# A minibinder against a helical face of enamine/imine deaminase

A tyrosine projected from a helix of the target, enamine/imine deaminase, offering both an aromatic ring and a hydroxyl group. Around it lay a mixture of small hydrophobic, polar and charged residues. A 78-residue minibinder met this surface with three strands and a loop. None of these binders was made or tested, and all structures and outcomes were computed rather than measured.

Target sequence: MSKVITSKTAPDAIGPYSHGNAFGDLIFTSGQLPVCKEKGGIVDGGVAEQSYQSLVNLRSVIEAGGGDMDTVVKTTCYLANISDFAAFNEVYAQFFKTECPARSCFAVKDLPMGALVEIEAIAYRK

Starting binder sequence: GVEELKAHLSAGARRAEGIPNLEQMDVTVIAGKLSAAEIERVRAEVEAAHGKLEIKLNLRKDPKTGDYFAIFKITRRQ

Here is the predicted structure of the unmutated complex.
């Protein structure tokens, strides 16, 4: 099986990285920005809209690798502003309902393209 | 269903009423199989019950499932 994981629906890689990579049964995703491939950029709206799009993109990469959101064991969530945590968390909770993955969530100085959120994950293949 | 959505949004509206100088609060939910019309009806009913608030609705459609994801943006009226 190829090490490189590519989703047909997640935004194209625009640099020296893949959507994800596999090692054994583990899937490692790149950080998913809230880019809509069809629009060609960051989705309109604030942290709720952007969190939704990043999670949709994340799901597509994980599924392309042979996992699903229930097989995620770790997420790392980057916010442009820590004050957005509650709004981000409301969206996040819709994708991770039971037996949630371990999570790190924190604010960073800047995210690419002026994004408000970026999310990466480690999952396992089903 | 509709009752669960209304309860969730109403709880958010009550929280928003309790925040002095609120700029905006987002309340979000995967609305599942509810139609856009049903979701809009809930928005309007809750807004009507909270005269000091304005509630706007942004919908997104899940490309995998076709289900609506509802984003309610709550602000105070002038």
């Amino acid at each position: 099986m190829s090490k490189v994981i590519t989703s047909k629906t997640a935004p194209d890689a625009i640099g020296p990285y893949s959507h994800g990579n596999a090692f054994g049964d583990l899937i490692f995703t790149s950080g998913q920005l809230p880019v809509c491939k069809e629009k060609g950029g960051i989705v309109d709206g604030g942290v709720a809209e952007q969190s939704y799009q990043s999670l949709v993109n994340l799901r597509s990469v994980i599924e392309a690798g042979g996992g699903d959101m229930d097989t995620v064991v770790k997420t790392t969530c980057y916010l442009a502003n820590i004050s957005d945590f509650a709004a981000f968390n409301e969206v996040y909770a819709q994708f991770f309902k039971t037996e949630c993955p371990a999570r790190s969530c924190f604010a960073v100085k800047d995210l690419p393209m002026g994004a408000l959120v970026e999310i990466e994950a480690i999952a396992y293949r089903k | 269903g509709v009752e669960e959505l209304k309860a969730h949004l109403s709880a958010g509206a009550r929280r928003a009423e309790g925040i002095p100088n609120l700029e905006q609060m987002d309340v979000t939910v995967i609305a599942g199989k509810l139609s856009a019309a049903e979701i809009e009806r809930v928005r309007a009913e809750v807004e009507a019950a909270h005269g000091k608030l304005e509630i706007k609705l942004n919908l997104r459609k899940d490309p995998k499932t076709g289900d609506y994801f509802a984003i309610f943006k709550i602000t105070r009226r002038q």

That tyrosine was Tyr52 of the target. Each variant carried two changes to the binder and was compared with the incumbent, the best design up to that point, which at first was the starting binder.

## The surroundings of target Tyr52

Against the target, the variant with Arg15 to Lys and Phe69 to Val was predicted to perform worse than the incumbent. On the binder's third strand, Phe69 had rested against target Tyr52, Val91 and Gln94, whereas valine reached only Tyr52. Neither residue at position 15, in the binder's first helix, held a steady contact, so the missing ring was the likelier cause.

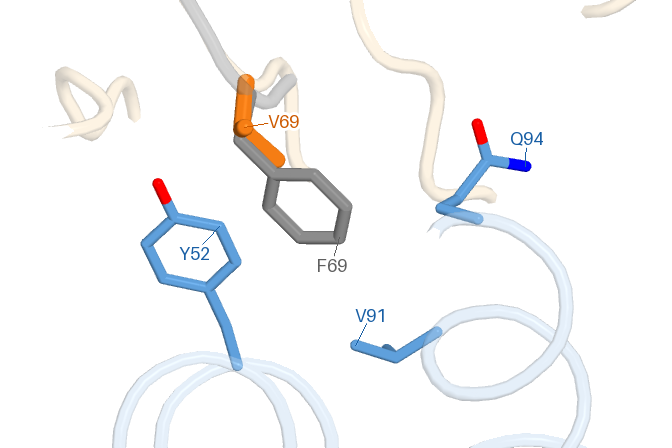
Phe69 to Val beside target Tyr52, Val91 and Gln94, with the old side chain in gray, the new one in orange and target residues in blue. Here and below, any dashes link polar atoms that lie close in one sampled model; the text follows the consensus of the predictions, so the two can differ.

Asp62 to Leu with Phe69 to Tyr gave a binder predicted to be far looser than the incumbent. Asp62, on the second strand, had made a backbone hydrogen bond with target Tyr52 and a salt bridge with target Arg59. Leucine removed the charge, and tyrosine added a hydroxyl to a ring in largely hydrophobic surroundings. Either could have hurt, but the variant could not be placed reliably on the target.

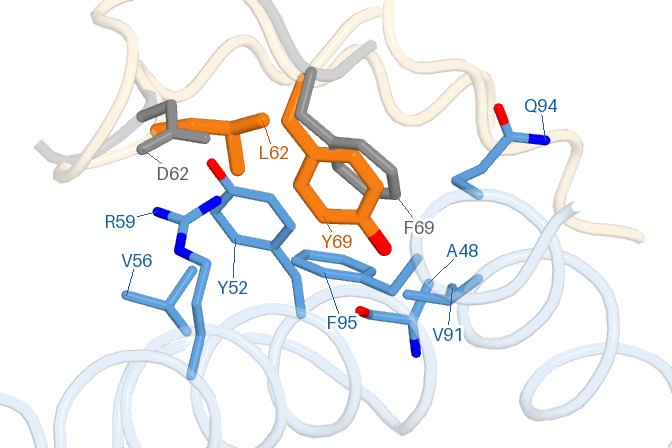
Phe69 to Tyr and Asp62 to Leu, laid onto the earlier design's pose near target Tyr52, Arg59, Val91 and Gln94.

## The first strand and the loop region

Thr28 to Trp with Val29 to Ser was expected to weaken binding. On the first strand, Thr28 had formed a backbone hydrogen bond with target Glu90, while Val29 only grazed target Gln94. The variant's position was uncertain. Tryptophan may have been too bulky where the backbone ran so close to the target, and serine generally supports a strand less well than valine.

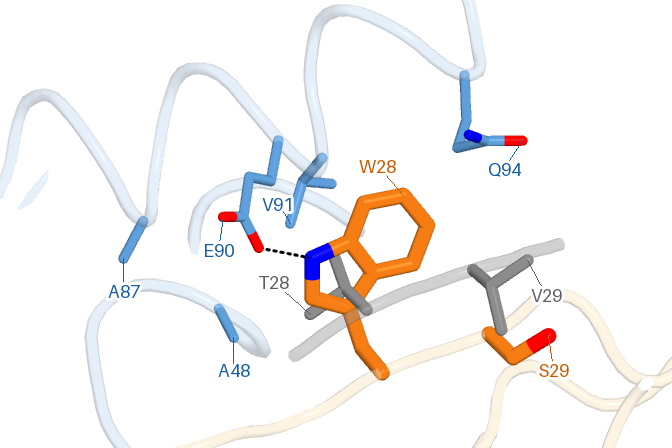
Thr28 to Trp and Val29 to Ser near target Glu90, Val91 and Gln94.

Once Asp26 to Glu and Lys64 to Val were made, the modelled grip was looser than the incumbent's. Asp26, on the first strand, had scarcely reached target Ala48 and Glu90. Lys64, in the loop, had lain against target Arg59 and Glu63, forming a salt bridge with the glutamate. That pairing may have outweighed repulsion from the arginine, although no dependable arrangement emerged to support the idea.

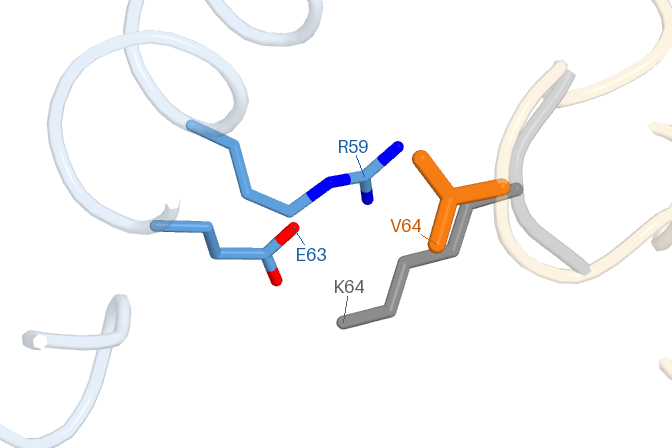
Lys64 to Val beside target Arg59 and Glu63.

The variant with Asp26 to Met and Ile30 to Glu bound less well in the prediction. Met26 settled against target Ala48 and Ala87, while position 30 traded packing on target Gln94 for a salt bridge with target Lys97. An exposed ion pair competes with water, so it may have repaid little of what the isoleucine had provided.

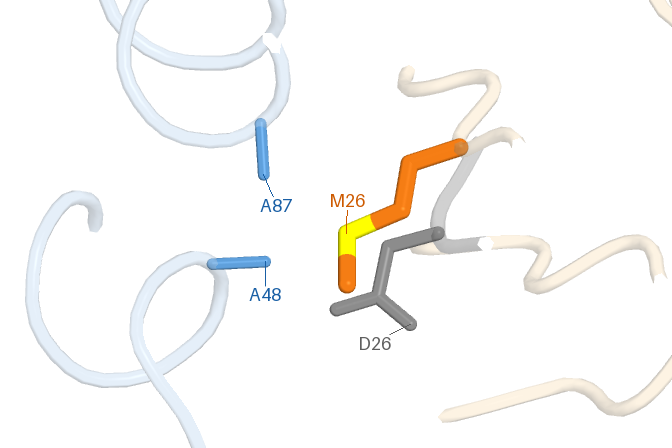
Asp26 to Met beside target Ala48 and Ala87.

The computed outcome for Lys61 to Ala with Asp62 to Glu was a loss relative to the incumbent. Lys61 had only brushed target Tyr52, and the variant's contacts could not be established. Glutamate kept the charge that had paired with target Arg59 but carried it one carbon farther out. Reach may therefore have mattered at position 62, though the alanine could have contributed.

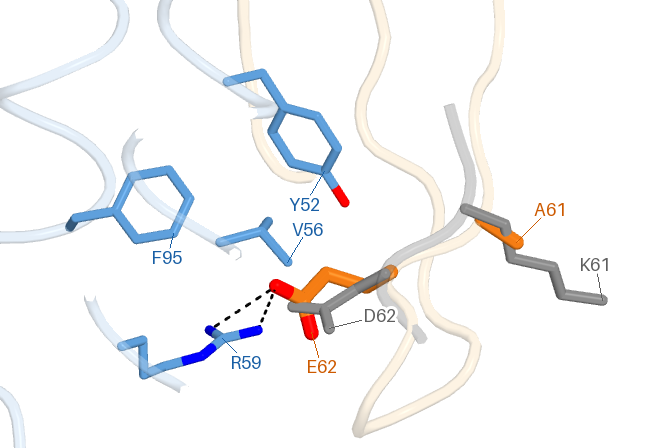
Asp62 to Glu and Lys61 to Ala near target Tyr52, Val56 and Arg59.

The variant with Thr28 to Ala and Val29 to Thr was predicted to perform far better against the target, and it replaced the starting binder as the incumbent. Ala28 kept the backbone hydrogen bond with target Glu90 and now nestled against that residue and target Val91. Thr29 formed a hydrogen bond with target Gln94, and the unchanged Asp26 gained packing on target Ala87. Plausibly the smaller side chain let the strand sit closer while threonine supplied a polar partner, but their contributions were not separated.

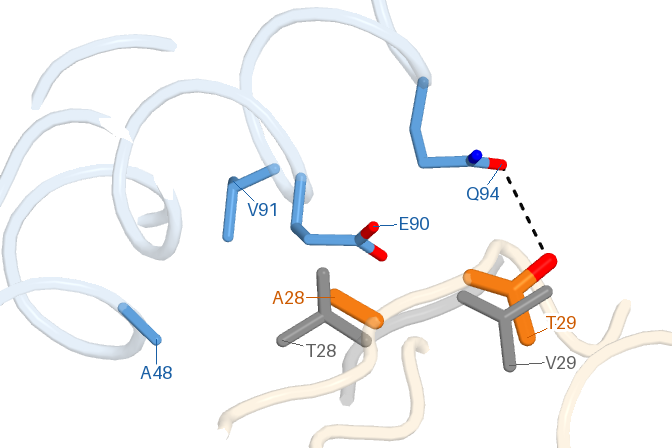
Thr28 to Ala and Val29 to Thr beside target Glu90, Val91 and Gln94.

## The face of the sheet

Asp26 to Val with Arg60 to Leu gave a binder predicted to be tighter than the incumbent, and both changes were carried forward. Asp26 had by then rested on target Ala48 and Ala87, and valine kept the latter contact. On the second strand, Leu60 preserved the arginine's packing against target Glu49 and Tyr52 but gave up its hydrogen bond to the backbone of target Asp44. The contacts alone did not explain the gain. Perhaps nonpolar side chains covered these surfaces without the cost of stripping water from charged groups.

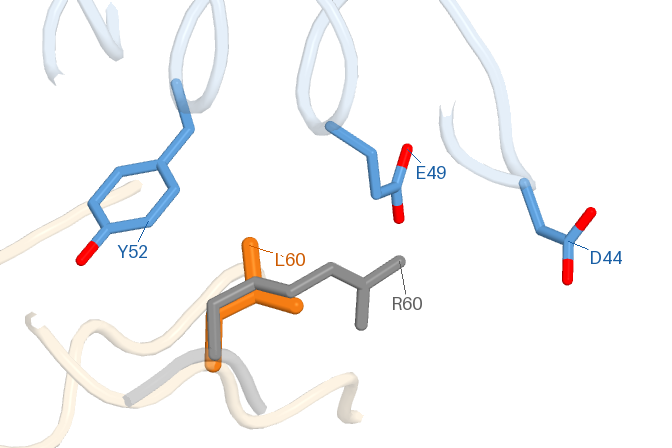
Arg60 to Leu beside target Asp44, Glu49 and Tyr52.

Ala28 to Phe with Leu60 to Phe was expected to weaken binding greatly. Ala28 had fitted against target Glu90 and Val91, and Leu60 against target Glu49 and Tyr52. With rings at both positions, no trustworthy placement was found. Crowding at position 28 would agree with the earlier tryptophan variant, although position 60 may also have lacked room.

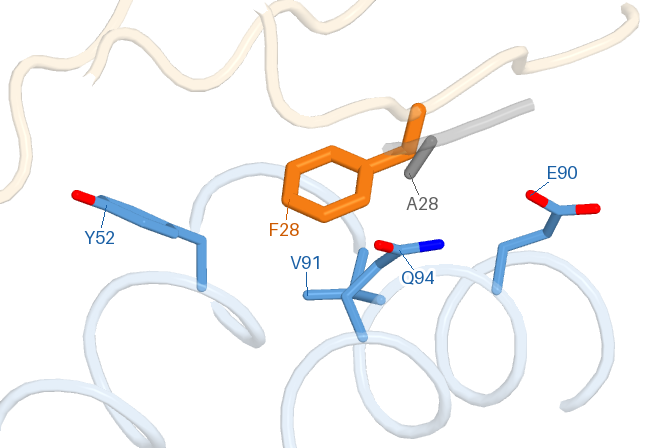
Ala28 to Phe near target Tyr52, Glu90, Val91 and Gln94.

With Phe69 to Tyr and Ile71 to Tyr in place, the binder was modelled to grip far more loosely than the incumbent. These third-strand neighbors had covered adjoining patches, Phe69 on target Tyr52, Val91 and Gln94, and Ile71 on target Ala48 and Glu49. The new contacts were uncertain. Both changes added bulk and a hydroxyl, which a closely packed surface may have been unable to accommodate.

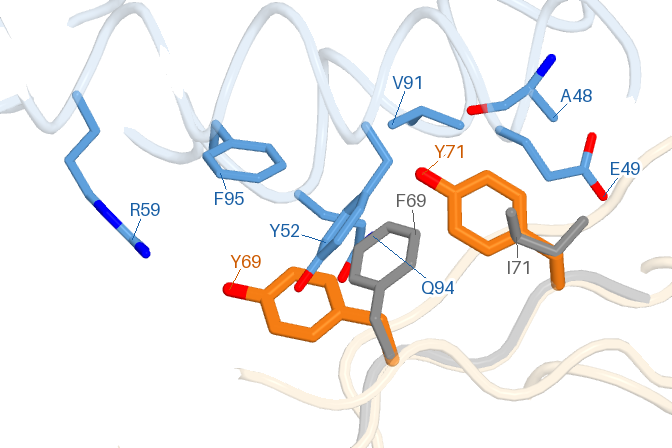
Phe69 to Tyr and Ile71 to Tyr, laid onto the earlier design's pose near target Ala48, Glu49, Tyr52 and Val91.

For Ala28 to Val with Asp62 to Asn, the prediction was much poorer binding. The complex had no well-defined geometry, leaving two plausible explanations. Valine restored a branched side chain where alanine had tucked against target Glu90 and Val91. Asparagine kept roughly the shape of aspartate but lacked the charge for a salt bridge with target Arg59.

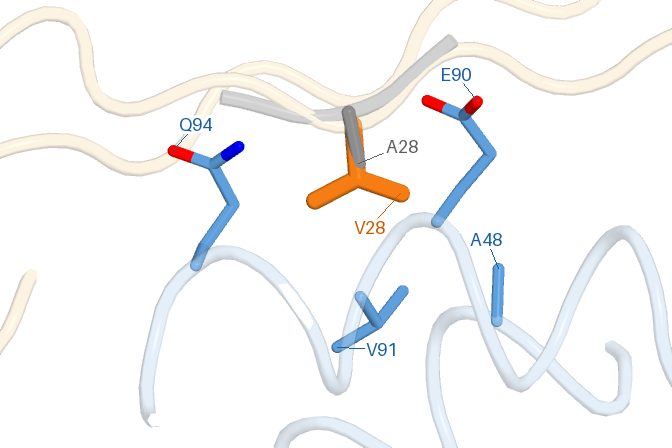
Ala28 to Val, laid onto the earlier design's pose near target Glu90, Val91 and Gln94.

## Around target Gln94, Ala87 and Glu49

Compared with the incumbent, Thr29 to Asn with Ile30 to Ser was a computed loss. Thr29 had hydrogen-bonded to target Gln94, and Ile30 had met it through both packing and a backbone hydrogen bond. Asn29 made only glancing contact, and Ser30 made none that persisted. Val26 also left target Ala87 and Ala28 left target Glu90, while binder Met25 came against target Ala48, Ala87 and Glu90. The strand appeared to have shifted, perhaps because two strand-favoring residues were gone.

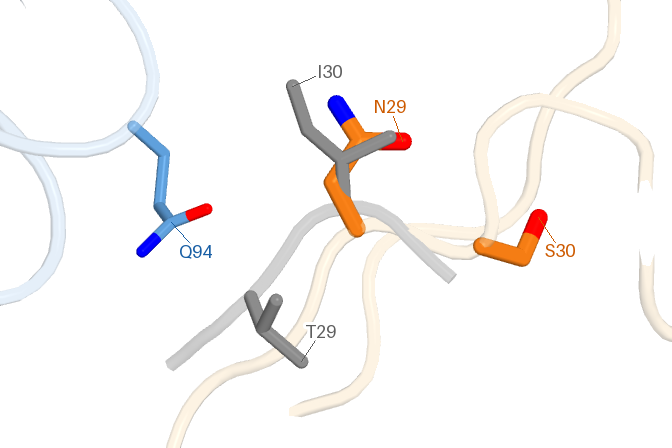
Thr29 to Asn and Ile30 to Ser beside target Gln94.

The variant with Val26 to Thr and Lys73 to Gln was predicted to perform on par with the incumbent, which was retained. Threonine, similar in shape to valine, still lay against target Ala87. On the third strand, Gln73 lost the lysine's salt bridge with target Glu49 and merely skimmed target Ala48. Unless the changes offset each other, that salt bridge was worth little.

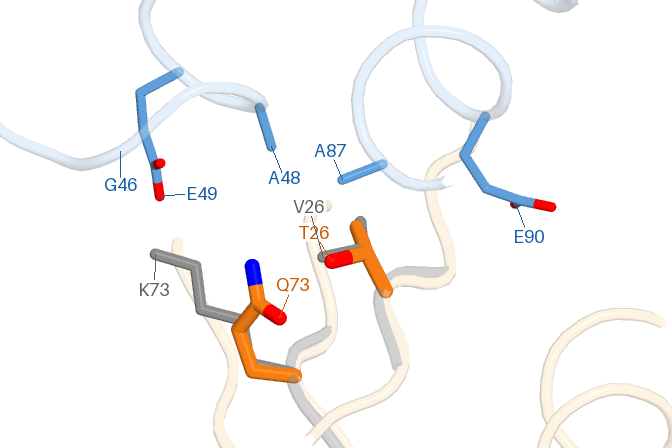
Val26 to Thr and Lys73 to Gln near target Ala48, Glu49 and Ala87.

His8 to Gln with Val26 to Arg gave a binder computed to be far looser than the incumbent. His8, in the first helix, had hardly touched target Glu90, while Val26 had sat on target Ala87. A long, charged arginine seemed a poor match for that small nonpolar patch, but the variant's placement was unreliable and an effect of Gln8 could not be excluded.

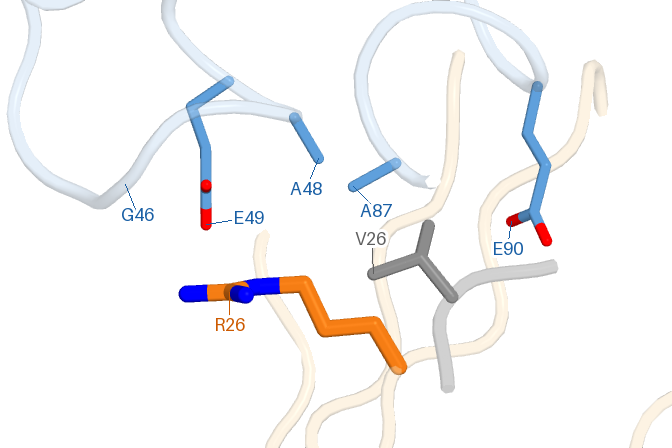
Val26 to Arg near target Ala48, Ala87 and Glu90.

## Contacts across the target's helices

Thr29 to Leu with Asp62 to Val was expected to weaken binding sharply. Leu29 lost the hydrogen bond to target Gln94. Val62 kept the backbone hydrogen bond with target Tyr52, and binder Lys61 gained one, but the salt bridge with target Arg59 disappeared. Binder Lys64 also stopped packing against target Arg59 and Glu63, suggesting that Asp62 had helped to position the adjoining loop.

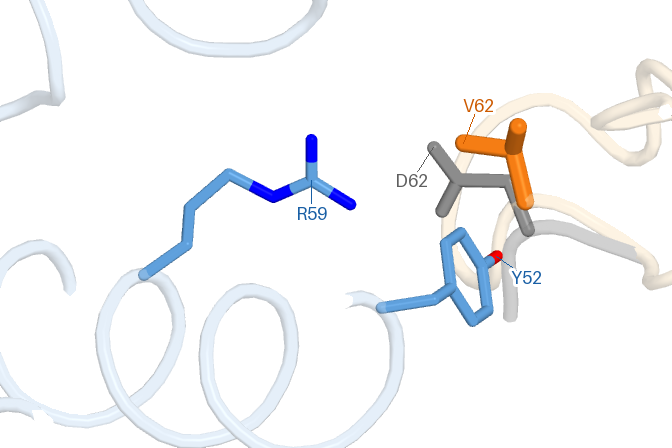
Asp62 to Val beside target Tyr52 and Arg59.

After Val26 to Asn and Phe69 to Val, the modelled grip was far looser than the incumbent's. Asn26 still met target Ala87, though with a more polar side chain. Val69 again retained target Tyr52 while losing target Val91 and Gln94, and Thr29 lost its hydrogen bond to that glutamine. Both variants with Val69 thus suggested that a ring was needed to span the helices.

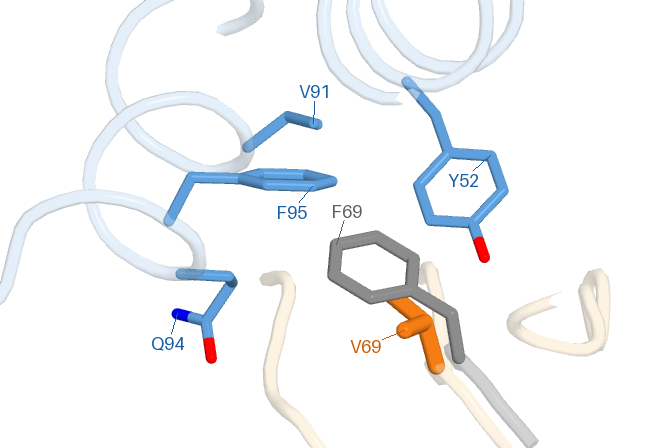
Phe69 to Val beside target Tyr52, Val91, Gln94 and Phe95.

The variant with Thr29 to Ala and Lys73 to Tyr bound better in the prediction and became the incumbent. Tyr73 replaced the salt bridge to target Glu49 with a hydrogen bond and packing, and Phe69 gained contact with target Phe95. Ala29 only grazed target Gln94, so the threonine's hydrogen bond was dispensable here. Tyrosine may have suited the glutamate by engaging both its carboxylate and its carbon chain, although neither change was tried alone.

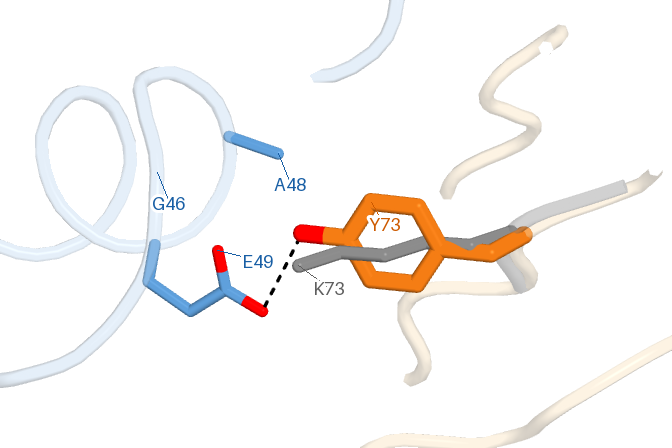
Lys73 to Tyr beside target Gly46, Ala48 and Glu49.

## The whole interface

That incumbent was the best design overall and was predicted to bind far better than the start. It carried Asp26 to Val, Thr28 to Ala, Val29 to Ala, Arg60 to Leu and Lys73 to Tyr. In its confidently modelled interface, binder Arg15 formed a salt bridge with target Glu90, and the backbone hydrogen bond of Ala28 went to target Gln94.

Final binder sequence: GVEELKAHLSAGARRAEGIPNLEQMVVAAIAGKLSAAEIERVRAEVEAAHGKLEIKLNLLKDPKTGDYFAIFYITRRQ

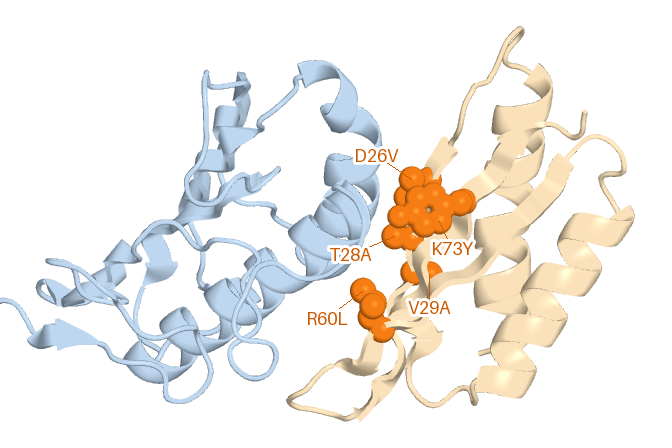
The final complex, with the target in pale blue, the binder in pale orange and the side chains that differ from the start as orange spheres.

At the center of the site, the predictions favored a binder with phenylalanine at position 69 to span target Tyr52 and Val91, alanine at 28 to lie close to target Glu90 and Val91, and aspartate at 62 to pair with target Arg59. Around these they favored a compact valine or threonine at 26, leucine at 60 against target Tyr52, and tyrosine at 73 against target Glu49, while position 29 accepted threonine or alanine. Binder Ile30, Lys64 and Ile71 appeared worth keeping, and the contacts of binder Asn58 and Pro63 went unprobed.

The predictions disfavored variants with bulky or branched residues at 28, long side chains or asparagine at 26, polar residues at 30, valine or tyrosine at 69, or any of the replacements tried for Asp62. Because changes came in pairs, each preference remained an inference. Overall, the predictions favored a sheet lying close to the target's helices, with nonpolar side chains sized to fit and complementary charges facing target Arg59 and Glu63.